# Varying a nanobody against an anti-sigma factor antagonist

The starting design is a 117-residue nanobody that sits against a largely helical face of its target, an anti-sigma factor antagonist from Streptomycetaceae. All structures and binding outcomes here are computed, and none has been checked by experiment.

Target sequence: MTDSAAARFTTADRDSPAGPVVEVTGELDYDSAPGLRTVLHRALAVRPAPPKLVIDLGGLTFCDSTGLNALLQARIDAERQGTVVHLARPTPAVARVLEITGADQVFPVDPGPPAVVPDSPTT

Starting nanobody: QLQLVESGGGLVQAGGSLRLSCTASGSALLMGWFRQGPGKEREFVAVIFVGSGNTYYVDSVKGRFTISRDNAKNTLYLQMNSLKSEDTAVYYCAAIQNIRGIFTRYWGKGTRVTVSS

A model of the two together, with the target as the first chain:
Amino acid sequence: MTDSAAARFTTADRDSPAGPVVEVTGELDYDSAPGLRTVLHRALAVRPAPPKLVIDLGGLTFCDSTGLNALLQARIDAERQGTVVHLARPTPAVARVLEITGADQVFPVDPGPPAVVPDSPTT
Amino acid sequence: QLQLVESGGGLVQAGGSLRLSCTASGSALLMGWFRQGPGKEREFVAVIFVGSGNTYYVDSVKGRFTISRDNAKNTLYLQMNSLKSEDTAVYYCAAIQNIRGIFTRYWGKGTRVTVSS
């Protein structure tokens, strides 16, 4: 097998003033959804439980029903501990999936993710 | 072609209940209910994932409406309790498939619910 999987779907965690952010890039489907579920499960397992978790969809170019279910399962798990899951800046293709399925009516959808914490100045 | 047939609509007084049914001719990944009130666009009401059984609802009906499915009969239900005048709409059954990588939503013909005071 040639190793090219890293470019197809990636996640990155970061902190923000509004709480943790999970950034996703690529295609969310049957092959990548298990990885996203693992990352979201880990983010939700942090204690003390954050009041808000943002999933930044700005790099997500595709989402099928398996991917959508992973997002909705994360919402269900988060509710058990008082964490509200926000979706941020879905691409037009993903926004269409959210609209067709009605999921845009059950997630808060933000126009953009929380600000990135600036790097410290170097001398 | 997936076919959907709704039933159970009617006239009901505010505070009353109705149960809508939808029989599907085939399978889908998600099934749900949408509605179109007078002078409004069609809006989401509730969805169930056929495989996992996960459900989600628009906030305005949460706690009053329950979506469920009978797998043996391939039938989707919407139990509507504590009905309000703003619930007056044509209710459409929807089935959602992923065909050739594209989400496609199929509609029934709709069933009219009128809530009177």

Residues are numbered sequentially along each chain, not by an antibody scheme.

The binder's Phe49, Asn54 and Tyr56, in and around CDR2, meet the target helix carrying Leu68, Asn69 and Leu72. Its CDR3 residues Ile96, Phe103 and Arg105 gather around target Ile100, while framework Phe44 rests on target Gly102, Gln105 and Val106. Each mutant is made from, and compared with, the best design so far, called the parent.

## CDR3 around target Ile100

The first mutation, p.Phe103Leu, replaces a binder ring that touches target Asp64, Ser65, Val97, Ile100 and Thr101. Provided it is present, the binder's predicted hold on the target stays about the same, and the parent is kept. Leucine reaches only target Val97, which suggests that a smaller hydrophobic side chain is enough here.

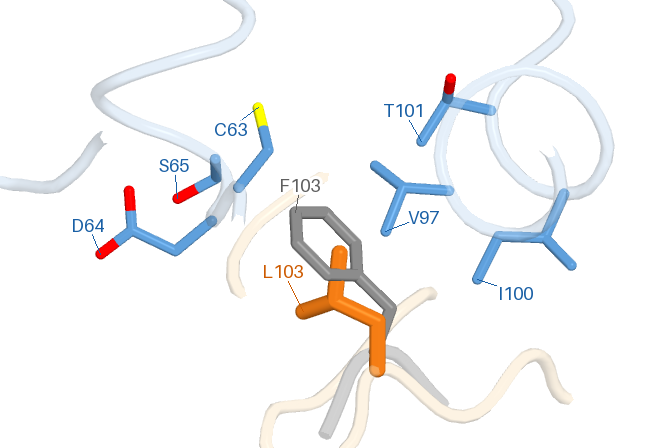
Binder mutation p.Phe103Leu, with the old side chain in gray, the new one in orange and target residues, including Asp64, Val97 and Ile100, in blue. The close-ups each come from a single predicted structure, whose polar contacts are dashed; only those that persist from model to model count as bonds in the text.

Binder Arg105 lies against target Ile100 and hydrogen-bonds to its backbone, close to the like charge of target Arg96. With p.Arg105Leu in place, predicted binding falls sharply. The mutant cannot be placed reliably on the target, so its contacts are unknown. Leucine's side chain cannot donate a hydrogen bond, a loss that may outweigh any relief from charge repulsion.

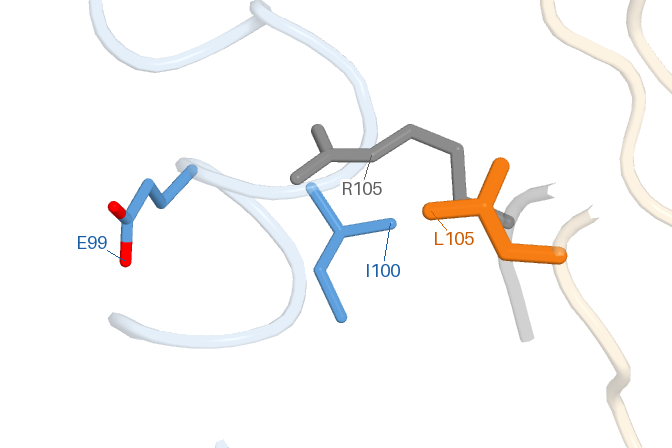
The p.Arg105Leu mutant laid onto the parent's pose, beside target Glu99 and Ile100.

The mutation p.Arg105Val exchanges the same arginine on target Ile100 for a short, branched side chain. This mutant is predicted to be a far worse binder than the parent, so Arg105 stays. Its pose is also uncertain. Together, the two replacements suggest that hydrophobic bulk cannot stand in for arginine's reach and polar tip.

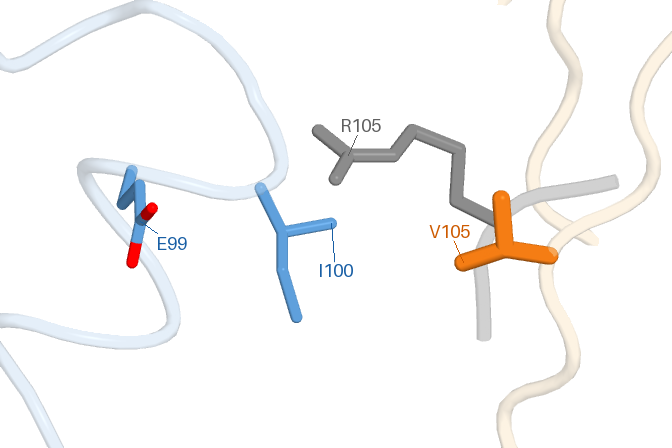
The p.Arg105Val mutant superimposed on the parent's pose, with target Glu99 and Ile100.

## CDR1 and CDR2 along the target's Asn69 helix

Binder Asn54 hydrogen-bonds to target Asn69, and p.Asn54Asp turns its amide into a carboxylate of similar size. With this change, the binder outperforms the parent in the prediction and becomes the new parent. Aspartate keeps the same partner, so the contacts alone do not explain the gain. A charged acceptor may make a stronger bond with the target's amide.

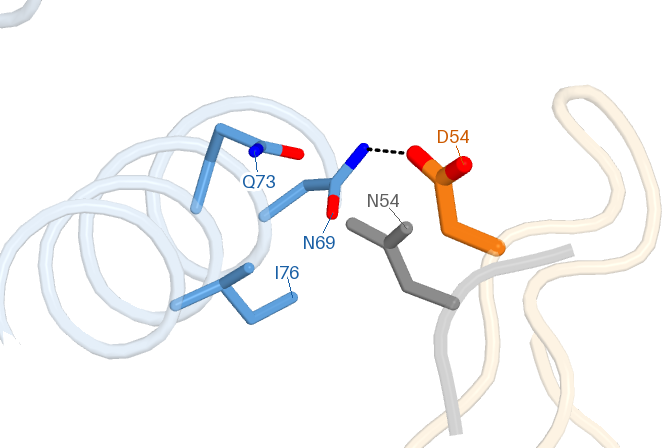
Binder mutation p.Asn54Asp near target Asn69, Gln73 and Ile76.

In CDR1, p.Leu30Phe enlarges a binder residue that only grazes target Ser65, Leu68 and Thr101. The mutation appears to compromise modelled binding severely, and Leu30 is retained. The ring packs against all three target residues, but binder Ile96 loses its contact with target Thr101. The extra bulk probably gains its place at the expense of neighbouring packing.

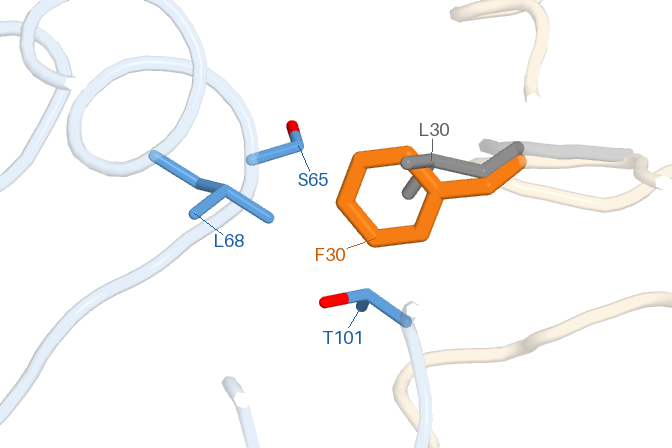
Binder mutation p.Leu30Phe with target Ser65, Leu68 and Thr101.

Next, p.Asp54Lys reverses the charge of the binder residue bonded to target Asn69. Relative to the parent, it makes the predicted interaction much weaker, so Asp54 remains. No dependable pose emerges. Lysine is long, positive and unable to accept a hydrogen bond at its tip, so the three residues seen here point to a preference for a short acceptor.

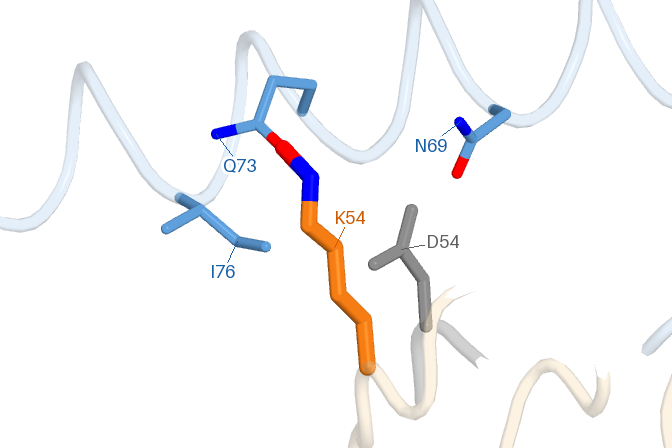
Binder mutation p.Asp54Lys with target Asn69, Gln73 and Ile76.

In the current parent, binder Phe49 spreads across target Ser65, Leu68, Asn69 and Leu72. Once p.Phe49Gln is present, the binder's hold is expected to loosen greatly, and the mutation is dropped. Glutamine touches and hydrogen-bonds to target Asn69 but leaves the other three. A new polar bond seems a poor exchange for covering two leucines.

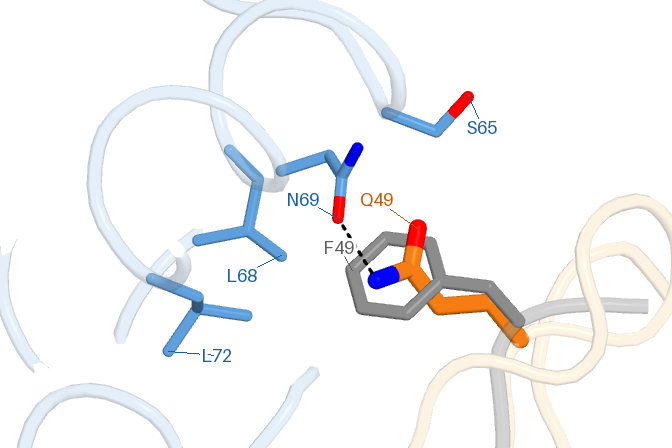
Binder mutation p.Phe49Gln beside target Ser65, Leu68, Asn69 and Leu72.

The mutation p.Tyr56Phe removes the hydroxyl from a binder residue that rests on target Leu72 and Val106 and hydrogen-bonds to the backbone of target Thr101. With it in place, computed binding falls, so Tyr56 is kept. The ring now contacts target Leu72 and Ile76, and binder Asp54 gains a hydrogen bond to target Gln73. The hydroxyl probably helps seat the ring, and the new contacts do not appear to repay its loss.

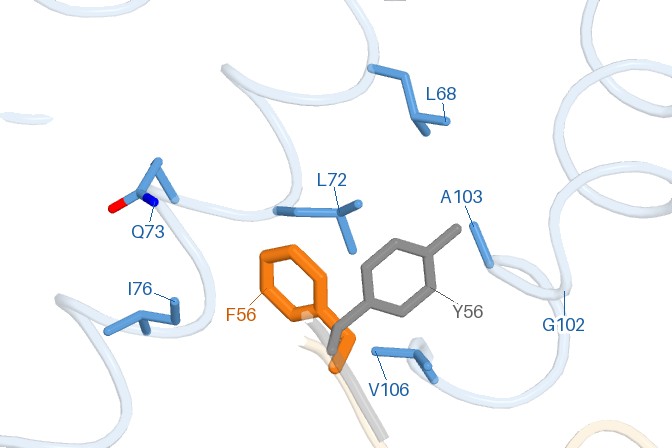
Binder mutation p.Tyr56Phe among target residues including Leu72, Gln73, Ile76 and Val106.

## Where the loops meet target Asp64 and Ser65

The mutation p.Phe103Leu returns, now in the parent carrying Asp54, where the binder's ring touches target Asp64, Val97 and Ile100. The mutant is predicted to be about as good a binder as the parent, which stays unchanged. Leucine again contacts only target Val97, so the ring's wider reach seems dispensable in both backgrounds.

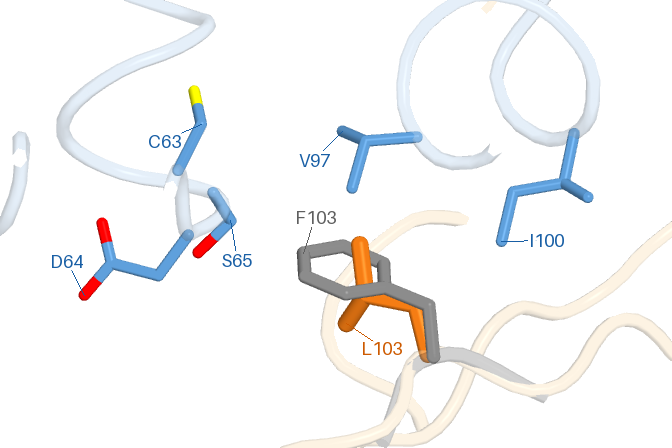
Binder mutation p.Phe103Leu with target Cys63, Asp64, Ser65, Val97 and Ile100.

At binder position 49, p.Phe49Tyr adds a hydroxyl to the ring covering target Ser65, Leu68, Asn69 and Leu72. With tyrosine in place, the modelled binder underperforms the parent by a wide margin and is set aside. Of the ring's contacts, only Ser65 survives. Binder Phe44 also loses a backbone hydrogen bond to target Gln105, and binder Asp59 a salt bridge with target Arg75. The site may have no room for the hydroxyl, forcing the whole nanobody to shift.

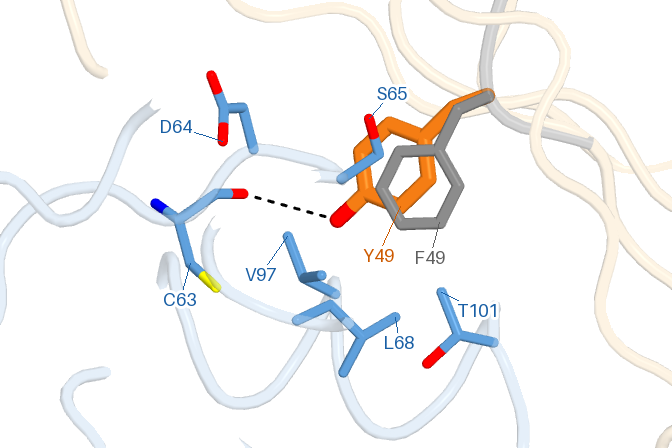
Binder mutation p.Phe49Tyr, with the parent laid onto the new pose, near target residues including Ser65, Leu68, Val97 and Thr101.

In CDR3, binder Asn98 makes only glancing contact with target Asp64, and p.Asn98Glu gives it more length and a negative charge. The mutation appears to boost predicted binding and is carried forward. Glutamate lies against target Asp64 and hydrogen-bonds to both the backbone and side chain of target Ser65. That serine begins a helix, where exposed backbone NH groups often welcome a carboxylate, and this probably outweighs repulsion from Asp64.

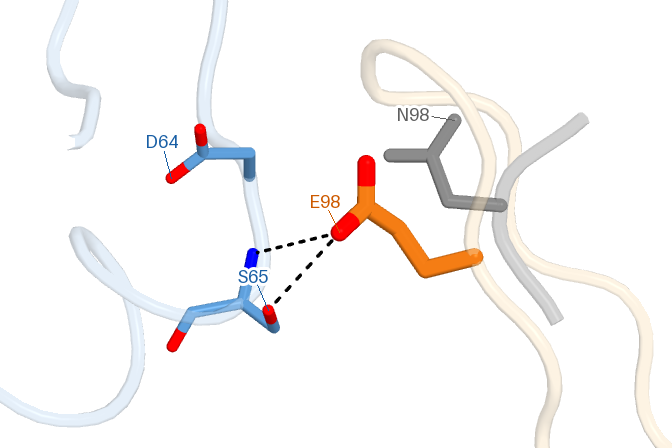
Binder mutation p.Asn98Glu beside target Asp64 and Ser65.

In this new parent, binder Phe103 contacts target Asp64, Ser65, Val97, Ile100 and Thr101. Relative to the parent, p.Phe103Gln makes the computed interaction weaker, and it is not adopted. Glutamine keeps target Val97 and Ile100. Leucine touched less without penalty in earlier parents, so the likely problem is a polar amide against these nonpolar side chains.

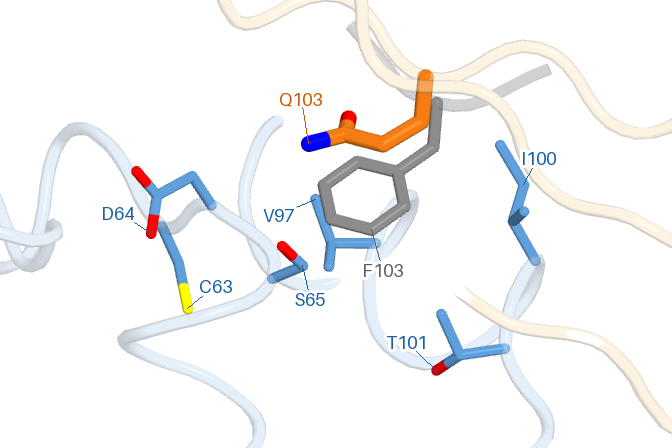
Binder mutation p.Phe103Gln among target residues including Asp64, Val97, Ile100 and Thr101.

Back in CDR1, p.Leu29Thr shortens a binder residue that just brushes target Ser65. Provided threonine is present, the binder's hold is predicted to tighten, and this mutant becomes the parent. Thr29 itself still hardly meets the serine, but binder Glu98 now packs against it. The benefit may be indirect, with a smaller side chain letting the neighbouring loop settle.

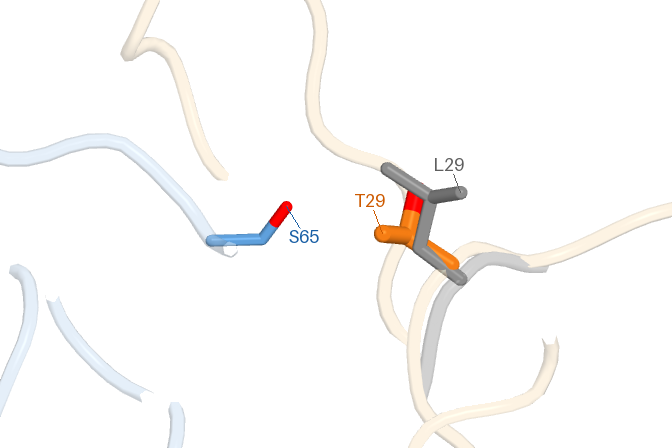
Binder mutation p.Leu29Thr near target Ser65.

Next door, p.Leu30Tyr places a phenol ring where the binder lightly touches target Ser65, Leu68 and Thr101. With it in place, predicted binding falls, and Leu30 stays. Tyrosine rests on target Ser65 and hydrogen-bonds to that residue's backbone and to target Asn69. However, binder Phe49 loses target Ser65 and Leu68, and binder Asp54 loses its bond to Asn69. As with phenylalanine, a ring here seems to crowd out established contacts.

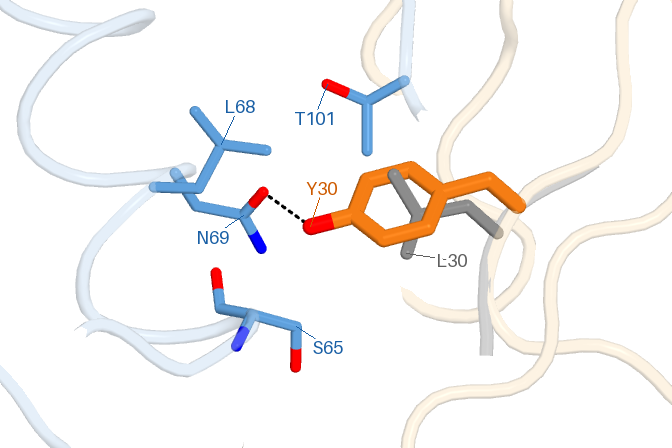
Binder mutation p.Leu30Tyr with target Ser65, Leu68, Asn69 and Thr101.

The mutation p.Phe103His puts a smaller, polar ring in place of the one spanning target Asp64, Ser65, Val97, Ile100 and Thr101. The mutant is modelled as a worse binder than the parent, so Phe103 remains. Histidine retains target Asp64, Val97 and Ile100. Read alongside leucine and glutamine, this suggests that hydrophobicity matters more here than aromatic shape.

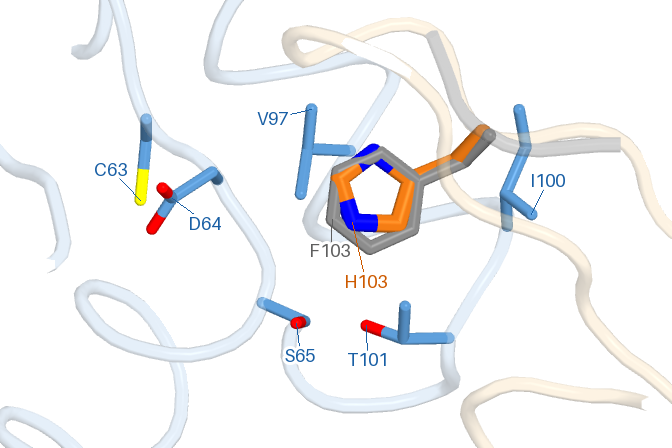
Binder mutation p.Phe103His among target residues including Asp64, Ser65, Val97 and Ile100.

Binder Thr29 sits at the fringe of target Ser65, and p.Thr29Ala trims its side chain to a methyl group. The mutation appears neutral for predicted binding, and the parent keeps threonine. Alanine makes the same faint contact, so threonine's advantage over leucine probably comes from its smaller size and owes little to its hydroxyl.

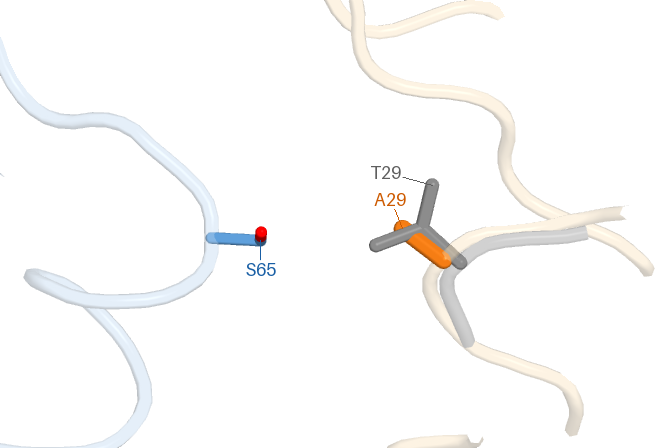
Binder mutation p.Thr29Ala near target Ser65.

## The interface as a whole

The best design of the series combines p.Leu29Thr, p.Asn54Asp and p.Asn98Glu. It is predicted to bind far better than the starting design, and its interface is modelled with confidence.

Final nanobody: QLQLVESGGGLVQAGGSLRLSCTASGSATLMGWFRQGPGKEREFVAVIFVGSGDTYYVDSVKGRFTISRDNAKNTLYLQMNSLKSEDTAVYYCAAIQEIRGIFTRYWGKGTRVTVSS

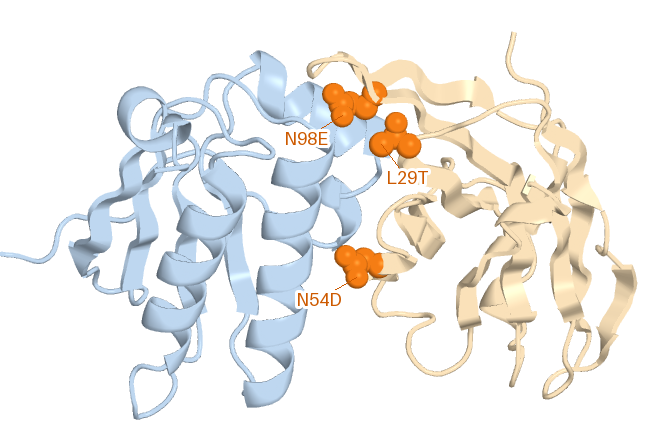
The whole final complex, with the target in pale blue, the binder in pale orange and side chains that differ from the start as orange spheres.

The predictions favor a binder that covers two hydrophobic patches. Over target Leu68 and Leu72, binder position 49 does best as phenylalanine, with both glutamine and tyrosine very costly. Over target Val97 and Ile100, binder position 103 suits phenylalanine or leucine better than glutamine or histidine. Binder Phe34, Phe44 and Ile96 add packing, and binder Asp59 and Lys62 form salt bridges with target Arg75 and Glu79 respectively, though no mutant tests their importance.

Around these patches, the predictions favor well-placed polar groups. Binder Asp54 and Tyr56 both hydrogen-bond to target Asn69 in the final model, and binder Glu98 bonds to target Ser65. Binder Arg105 reaches the backbone of target Glu99 and Ile100 and forms a salt bridge with that glutamate. Lysine at binder position 54, loss of the hydroxyl at 56, and leucine or valine at 105 are all best avoided.

In CDR1, the predictions favor modest size: threonine or alanine at binder position 29, and leucine over an aromatic ring at 30, where added contacts come at the cost of those the neighbours already make.